# Fitting a nanobody to a helix and strand of DprA/Smf

The surface this nanobody covered was built from a helix, the strand following it, a nearby loop and part of a second helix. It belonged to a putative Rossmann fold nucleotide-binding protein, DprA/Smf, from Eubacteriales. Every complex described here was modeled, so structures and binding outcomes alike are predictions, not measurements.

Target sequence: MRVIVCGGRDFQDKDFCFRKLDEIISPLKNIEIVSGNAKGADAFGEEYALKKGLKLSVFKADWKKYGRAAGPIRNREMYHYALEDHPMIIAFWDGVSKGTKNMIDVASKNGADIHIVKI

Starting nanobody: DVQLVESGGGLVQAGGSLRLSCAASGFTFSDYPMYWGRQAPGKGREWVSGILRSGGVTAYASSVKGRFTISRDNAKNTLYLQMNNLKPEDTALYYCAKVKSPPQGGEYWGQGTQVTVSS

The two are predicted to dock like this:
């Protein structure tokens, strides 16, 4: 199972993030965390994977090559990667972040298991 | 071209210490989590330790916790493993690895450096 952990770059509550990840992920097996390598929830997802001994894949947006399209392109790449092994999205979303909305929209269109955690 | 070159291995008596180094090139070293792994003769690869991009978050396999310390110097593009209180069971080829980062490719690892611990 490949789990995308995403959220706004300004999300800073690591303890809350870890409690929610524990609730959702701890009963699951064979977990790989898929990170967009941004600040905030992405970074917390990476730390969670390391501390729990979970597999980790990191997708870095190419801002130099794609400019403003880099985030959406990276998000589609992440979803296609996750789709190969039971995709799940855990999004820490304030209702405003466009990058987080894009990730949710990409996953929703394809019927992925989506957990939106209000922040 | 991602290149990882390990050094610092050798023959050491049980209870001794070694410090391994991994020189990284061909990618932005400071952007990615890094790992140490090992492979004993006739066995599969074993994850040993990991470190996130800032160096502030680390994790260890239970077999080495308290004896091994992972660190990184992002200015020198170098990953380290300090190994103390070495045991014969620590005998293996030690390699560093870069986190899996699609689409640039899978997990990269170096050719390794041999550590041999005699009784």
């Amino acid at each position: 199972m490949r789990v995308i952990v995403c959220g706004g770059r300004d999300f800073q509550d690591k303890d809350f993030c870890f409690r929610k990840l524990d609730e959702i992920i701890s009963p699951l097996k064979n977990i790989e965390i898929v990170s967009g390598n941004a600040k905030g929830a992405d970074a917390f997802g990476e730390e969670y994977a390391l501390k729990k001994g979970l597999k980790l894949s990191v997708f870095k947006a190419d801002w130099k090559k794609y400019g403003r399209a880099a985030g959406p392109i990276r998000n589609r790449e992440m979803y296609h990667y996750a789709l190969e092994d039971h995709p799940m999205i855990i999004a820490f979303w304030d209702g405003v972040s466009k990058g987080t909305k894009n990730m949710i929209d990409v996953a929703s269109k394809n019927g992925a298991d989506i957990h939106i955690v209000k922040i | 071209d991602v290149q990882l070159v390990e050094s610092g291995g050798g023959l050491v008596q049980a209870g001794g210490s070694l410090r391994l180094s991994c020189a990284a090139s061909g990618f932005t070293f400071s952007d990615y989590p890094m790992y140490w792994g090992r492979q004993a003769p006739g066995k599969g690869r074993e994850w040993v330790s990991g470190i996130l991009r800032s160096g502030g978050v680390t994790a260890y396999a239970s077999s080495v916790k308290g004896r091994f310390t992972i660190s990184r110097d992002n200015a020198k593009n170098t990953l380290y493993l300090q190994m103390n209180n070495l045991k014969p069971e620590d005998t293996a080829l030690y390699y560093c690895a870069k986190v899996k980062s699609p689409p640039q490719g899978g997990e990269y690892w170096g050719q390794g450096t041999q550590v041999t611990v005699s009784s």

Numbering runs sequentially along each chain, without an antibody scheme. At the start, the binder's CDR2 loop lay against E46, E47, L50 and K51 of the target helix and reached loop residue N37. CDR1 and CDR3 covered the target's strand region from L56 to K60, with CDR3 extending to E77 and Y81 on the second helix. All mutations were in the binder.

## Mutant 1: position 50

When G to A at position 50 was modeled, the complex was greatly destabilized. The glycine had only grazed target L50, and with alanine no reliable binding arrangement emerged. There may have been no room for even a methyl group, or the backbone may have needed glycine's flexibility.

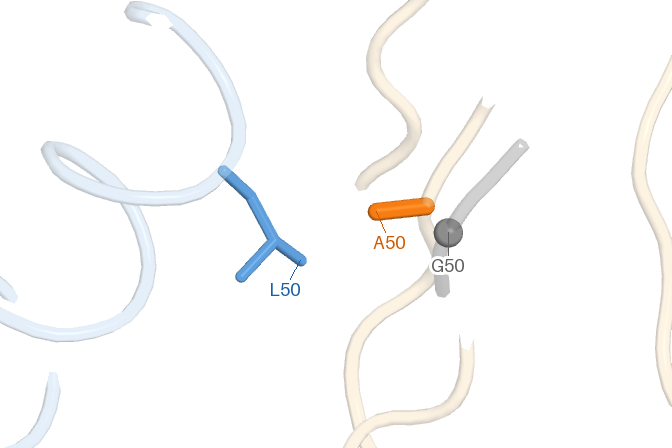
G to A at position 50, with the old residue in gray, the new in orange and target L50 in blue. These views use one predicted model apiece and draw its polar contacts as dashes; the text goes by what most predictions agree on, which may be fewer bonds.

## Mutant 2: position 101

Set against the best design so far, S to T at position 101 was indistinguishable in predicted binding. Either residue merely brushed target V58. Binder Y35 gained contact with target L50 without evident benefit, and the starting design stayed.

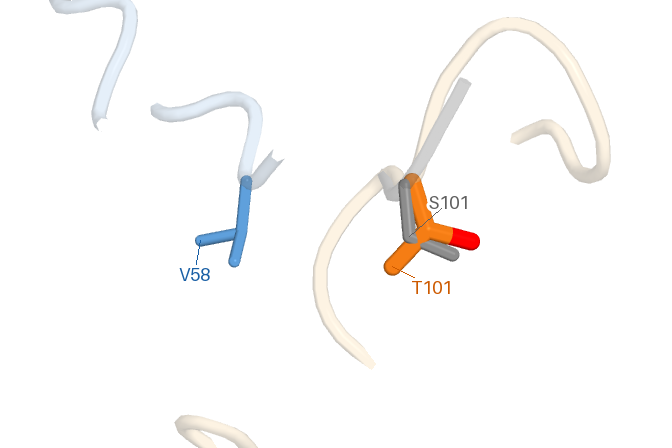
S to T at position 101, beside target V58.

## Mutant 3: position 58

With T to L at position 58, the nanobody was predicted to perform far worse. Threonine had hydrogen-bonded to target K51 through its backbone, and the mutant could not be placed with confidence. Leucine offers the same backbone atoms, so threonine's side chain perhaps helped hold them in position.

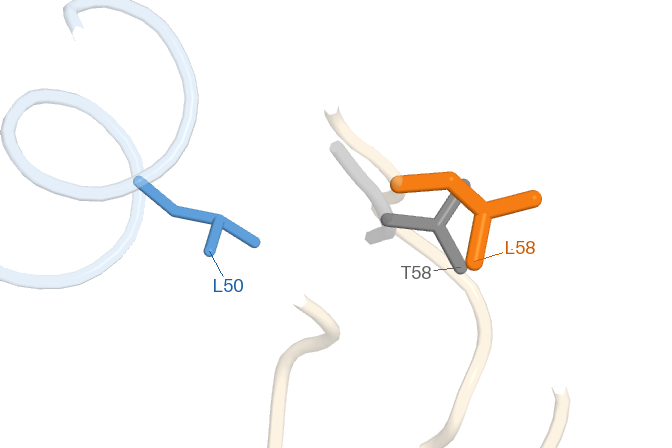
T to L at position 58, with target L50.

## Mutant 4: position 53

Modeling R to K at position 53 stabilized the complex, and the mutation was carried forward. Lysine made the same hydrogen bonds as arginine to target N37, including its backbone, so the contacts did not explain the gain.

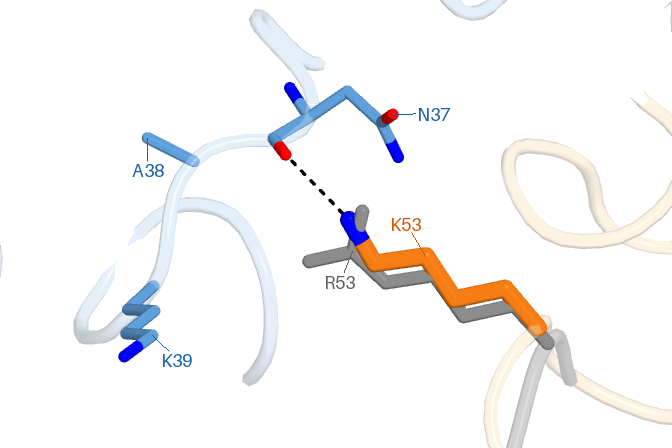
R to K at position 53, near target N37, A38 and K39.

## Mutant 5: positions 101 and 104

The mutant with S to T at position 101 and Q to S at position 104 matched the best design so far in computed binding. Position 101 still only skimmed target V58, and position 104 had no lasting contact before or after. Neither mutation was kept.

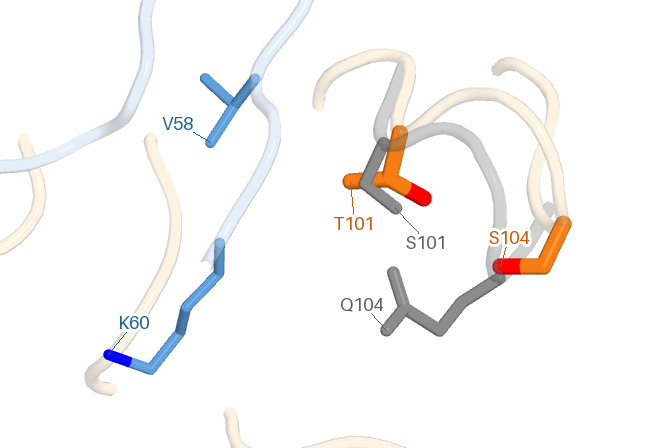
S to T at position 101 and Q to S at position 104, with target V58 and K60.

## Mutant 6: position 53

K to S at position 53 performed far worse in the prediction. The hydrogen bonds to target N37 vanished, as did the one from binder T58 to target K51. Serine can donate a hydrogen bond, but was probably too short to span the gap that lysine and arginine had crossed.

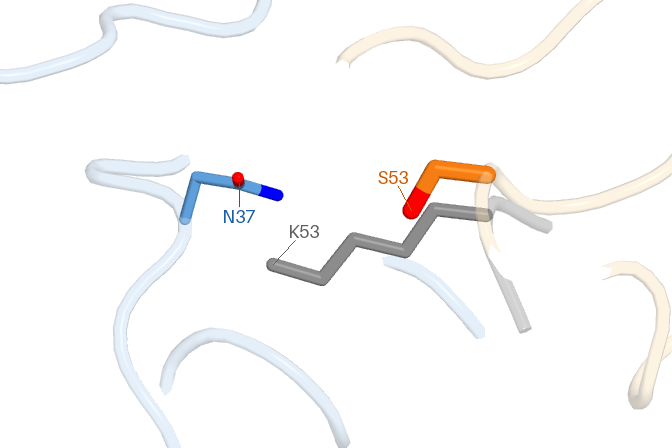
K to S at position 53, with target N37.

## Mutant 7: positions 50, 53 and 100

When G to D at position 50, K to Y at position 53 and K to T at position 100 were modeled together, the complex was severely destabilized. The original residues had met target L50, N37 and the strand, respectively, and no dependable fit remained. Since alanine alone had been damaging at position 50, aspartate was a plausible culprit, though it was not tested separately.

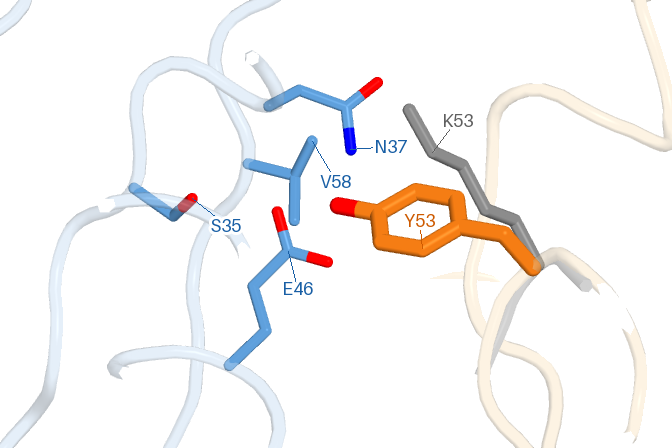
K to Y at position 53, overlaid on the earlier design's pose, with target S35, N37, E46 and V58.

## Mutant 8: positions 52 and 103

Compared with the best design so far, L to K at position 52 with P to Q at position 103 gave far inferior predicted binding. Leucine had rested against target E46, E47 and L50, and proline against E77; the mutant's placement was uncertain. Lysine might seem suited to those glutamates, but their hydrocarbon stems may have served, with L50, as a nonpolar surface.

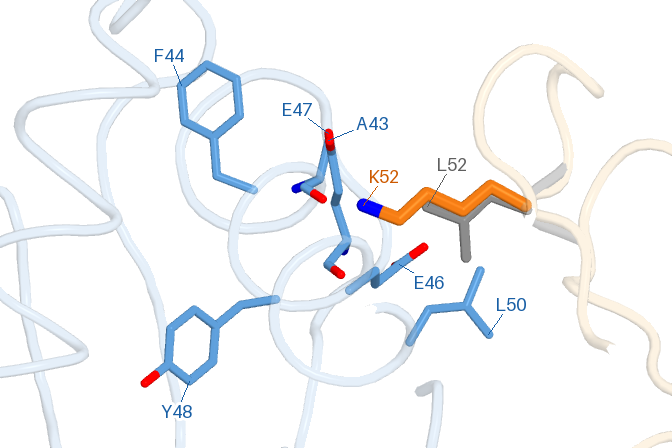
L to K at position 52, overlaid on the earlier design's pose, with target residues including E46, E47 and L50.

## Mutant 9: position 59

The form with A to V at position 59 was predicted to perform much worse. Valine reached target K51 as well as alanine's partner, L50, but binder T58 lost its hydrogen bond to K51 and binder V99 left target L56. The extra bulk apparently nudged the nanobody out of position.

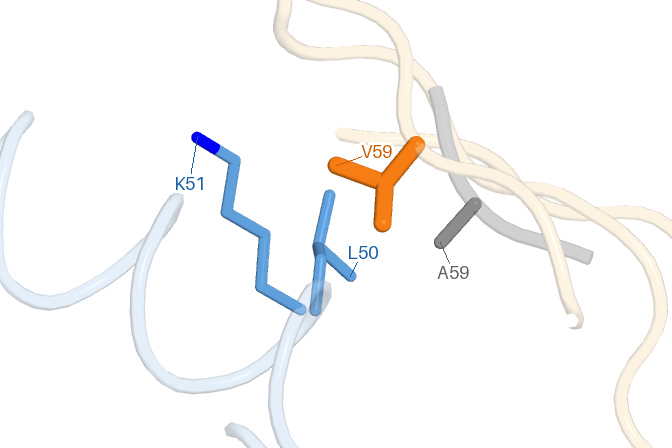
A to V at position 59, beside target L50 and K51.

## Mutant 10: positions 55 and 103

Modeling G to S at position 55 with P to H at position 103 stabilized the complex, and both were kept. Position 55 made no steady contact either way. Histidine retained proline's contact with target E77, added packing against F59 and hydrogen-bonded to the backbone of K60, which proline's side chain cannot do.

That may have outweighed the packing lost between binder P33 and target L56, and between binder K100 and target Y81, although neither mutation was tried alone.

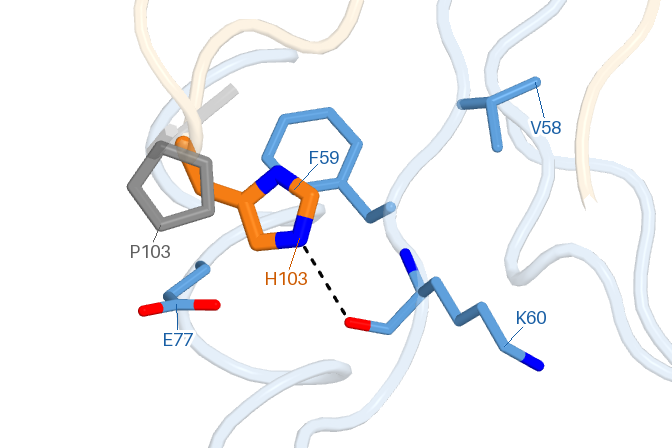
P to H at position 103, among target V58, F59, K60 and E77.

## Mutant 11: positions 32, 35 and 52

The combination of Y to W at position 32, Y to D at position 35 and L to F at position 52 was far inferior to the best design so far in computed binding. The old residues had packed against target V58 and the helix around L50, and no convincing complex formed without them. Larger rings, or a charge beside nonpolar L50, could have been responsible.

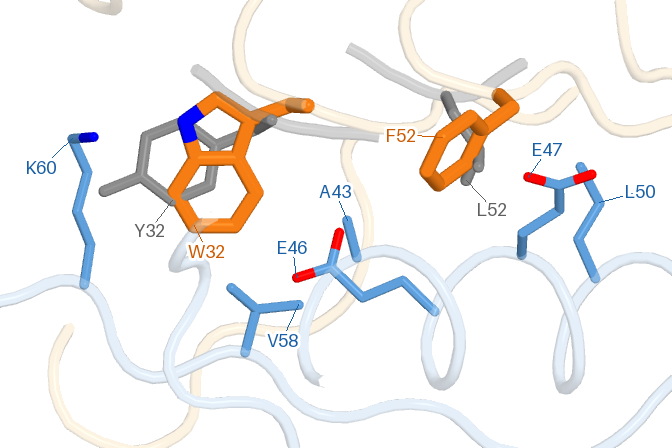
L to F at position 52 and Y to W at position 32, with target E46, E47, L50, V58 and K60.

## Mutant 12: positions 57 and 59

With V to E at position 57 and A to V at position 59, predicted performance fell sharply. Glutamate still lay against target E47, but now brought like charges together. Valine at position 59 again reached target K51, and had already been costly alone, so the repulsion's share was unclear.

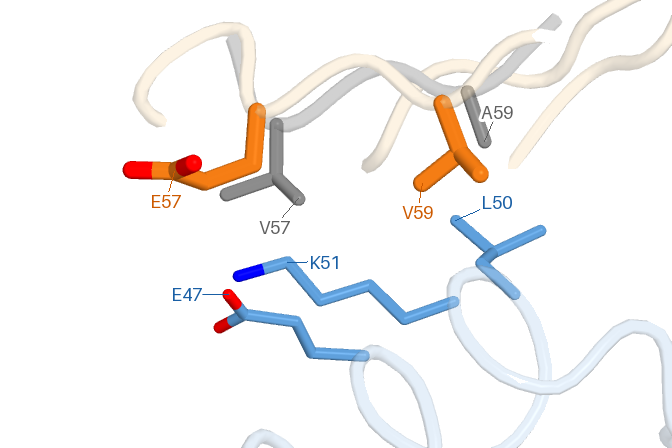
V to E at position 57 and A to V at position 59, with target E47, L50 and K51.

## Mutant 13: positions 54, 100 and 101

When S to D at position 54, K to N at position 100 and S to T at position 101 were modeled, the complex was stabilized, and all three were carried forward. Asparagine preserved the backbone pairing with target V58 and exchanged a hydrogen bond to Y81 for bonding and packing with S57. It also removed a positive charge near target R2, plausibly easing repulsion.

Binder T101 packed against target V58, whose backbone serine had by then been hydrogen-bonding to, while position 54 remained without a steady partner. Threonine had been neutral earlier, but no single mutation could be credited here.

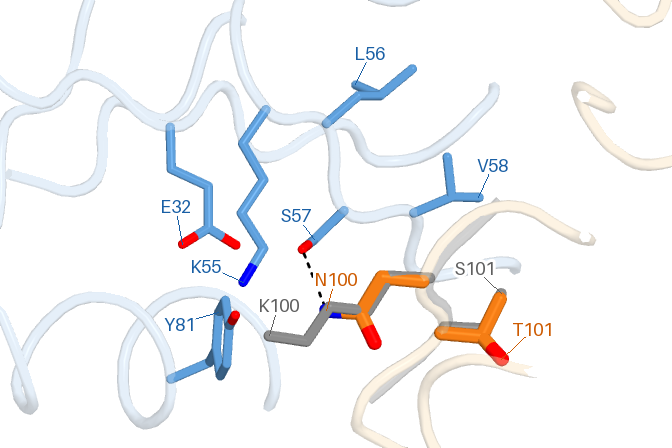
K to N at position 100 and S to T at position 101, with target residues including S57, V58 and Y81.

## Mutant 14: positions 53, 100 and 103

Against the best design so far, K to S at position 53, N to P at position 100 and H to P at position 103 gave greatly inferior predicted binding. No trustworthy arrangement was found. The replaced residues had hydrogen-bonded to target N37, S57, V58 and K60, and proline, lacking a backbone NH, was probably a poor partner for the strand at position 100.

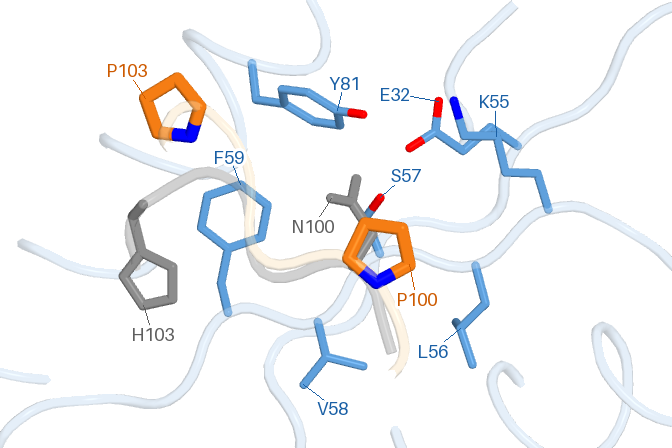
N to P at position 100 and H to P at position 103, with target S57, V58, F59 and Y81.

## Mutant 15: position 31

D to G at position 31 performed on a par with the best design so far in the model and was not adopted. Aspartate had leaned on target K60, whereas glycine only brushed it and N37. Binder Y32 also lost contact with target V58, suggesting that these CDR1 contacts contributed little.

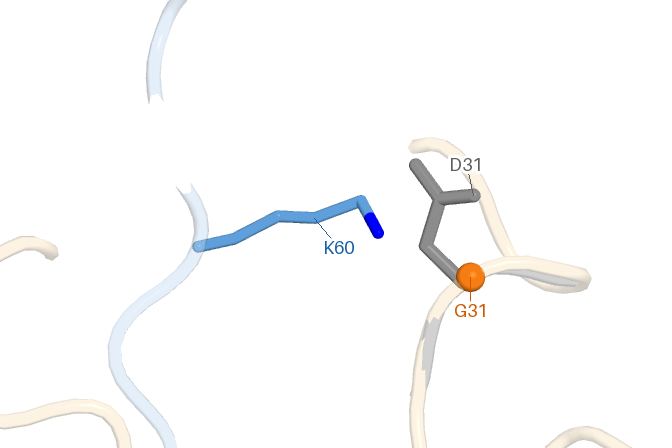
D to G at position 31, near target K60.

## Mutant 16: position 32

Modeling Y to F at position 32 left the complex essentially unaffected, so tyrosine stayed. Both rings packed against target V58 and K60, implying that the hydroxyl was dispensable.

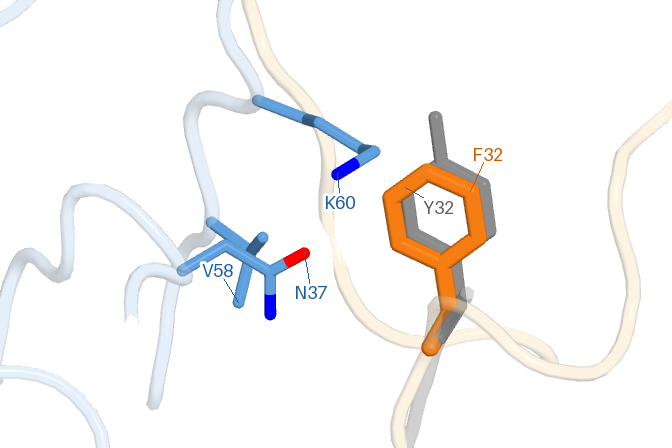
Y to F at position 32, with target N37, V58 and K60.

## Mutant 17: positions 53 and 100

The mutant with K to G at position 53 and N to Y at position 100 was inferior to the best design so far in predicted binding. Glycine gave up the hydrogen bonds to target N37. Tyrosine kept the backbone pairing with target V58 but left S57 for Y81, and binder Y35 and H103 parted from target L50 and E77, respectively. A new hydrogen bond from binder D31's backbone to N37 may have softened the loss.

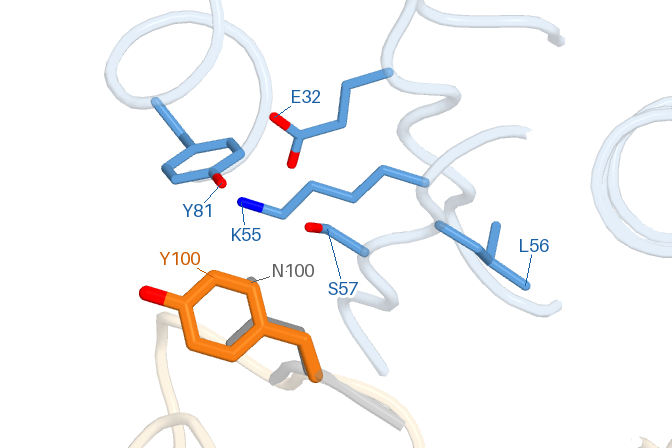
N to Y at position 100, with target E32, K55, L56, S57 and Y81.

## Mutant 18: positions 99 and 103

With V to A at position 99 and H to P at position 103, the nanobody was predicted to fare far worse. Alanine lost valine's packing against target L56 and V58. Proline only grazed target F59, giving up histidine's contacts with E77 and K60, and binder Y32 also left K60. Both mutations probably loosened the hold of CDR3.

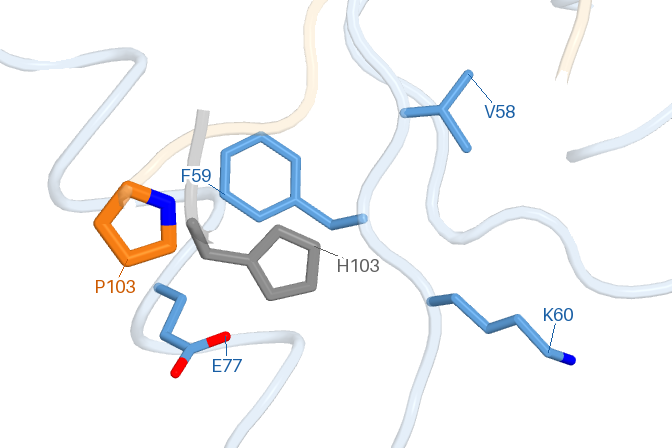
H to P at position 103, with target V58, F59, K60 and E77.

## Mutant 19: positions 31, 32 and 35

When D to N at position 31, Y to W at position 32 and Y to T at position 35 were modeled, the complex was strongly destabilized. Positions 31 and 32 kept their partners, but position 35 lost target L50, which binder W47 now touched. Binder T58, T101 and H103 lost interactions with target K51, V58 and E77, respectively, suggesting a shift across the whole interface.

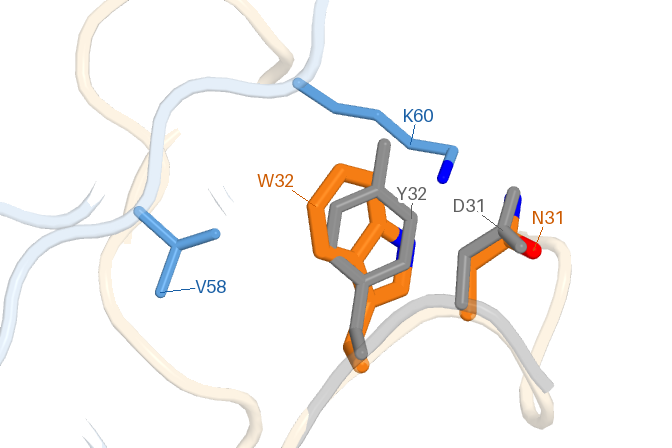
Y to W at position 32 and D to N at position 31, with target V58 and K60.

## What the predictions favored

Mutant 13 was the best design overall, with far better predicted binding than the start. It carried the new residues K53, D54, S55, N100, T101 and H103.

Final nanobody: DVQLVESGGGLVQAGGSLRLSCAASGFTFSDYPMYWGRQAPGKGREWVSGILKDSGVTAYASSVKGRFTISRDNAKNTLYLQMNNLKPEDTALYYCAKVNTPHQGGEYWGQGTQVTVSS

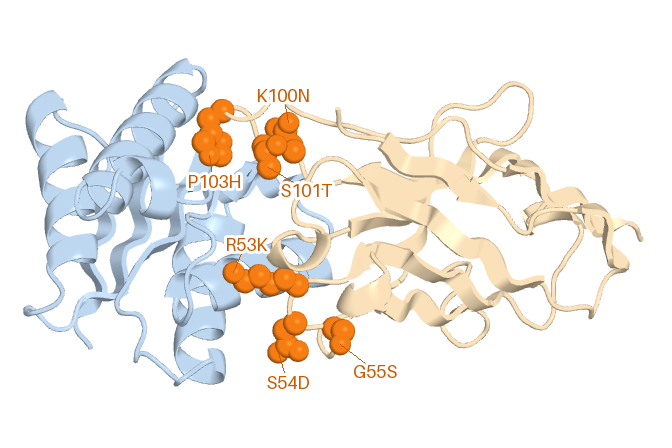
The final complex, with the target in pale blue, the binder in pale orange and side chains differing from the start as orange spheres.

Along the target helix, the predictions favored a close fit: small G50 and A59, aliphatic L52 and V57, Y35 against target L50, and T58 presenting its backbone to target K51. Binder position 53 did best with a long hydrogen-bond donor reaching target N37, lysine ahead of arginine.

Along the strand, they favored nonpolar binder V99 over target L56 and V58, neutral N100 bonding to S57 and V58, and H103 bridging F59, K60 and E77, although these preferences came from combined mutations. Binder positions 31, 101 and 104 tolerated the small replacements tried, and position 32 accepted phenylalanine.

The predictions argued against extra bulk at binder positions 50, 58 and 59 and a short side chain at 53. Less directly, they warned against lysine or phenylalanine at 52, proline at 100, and like charges beside target E47 or R2.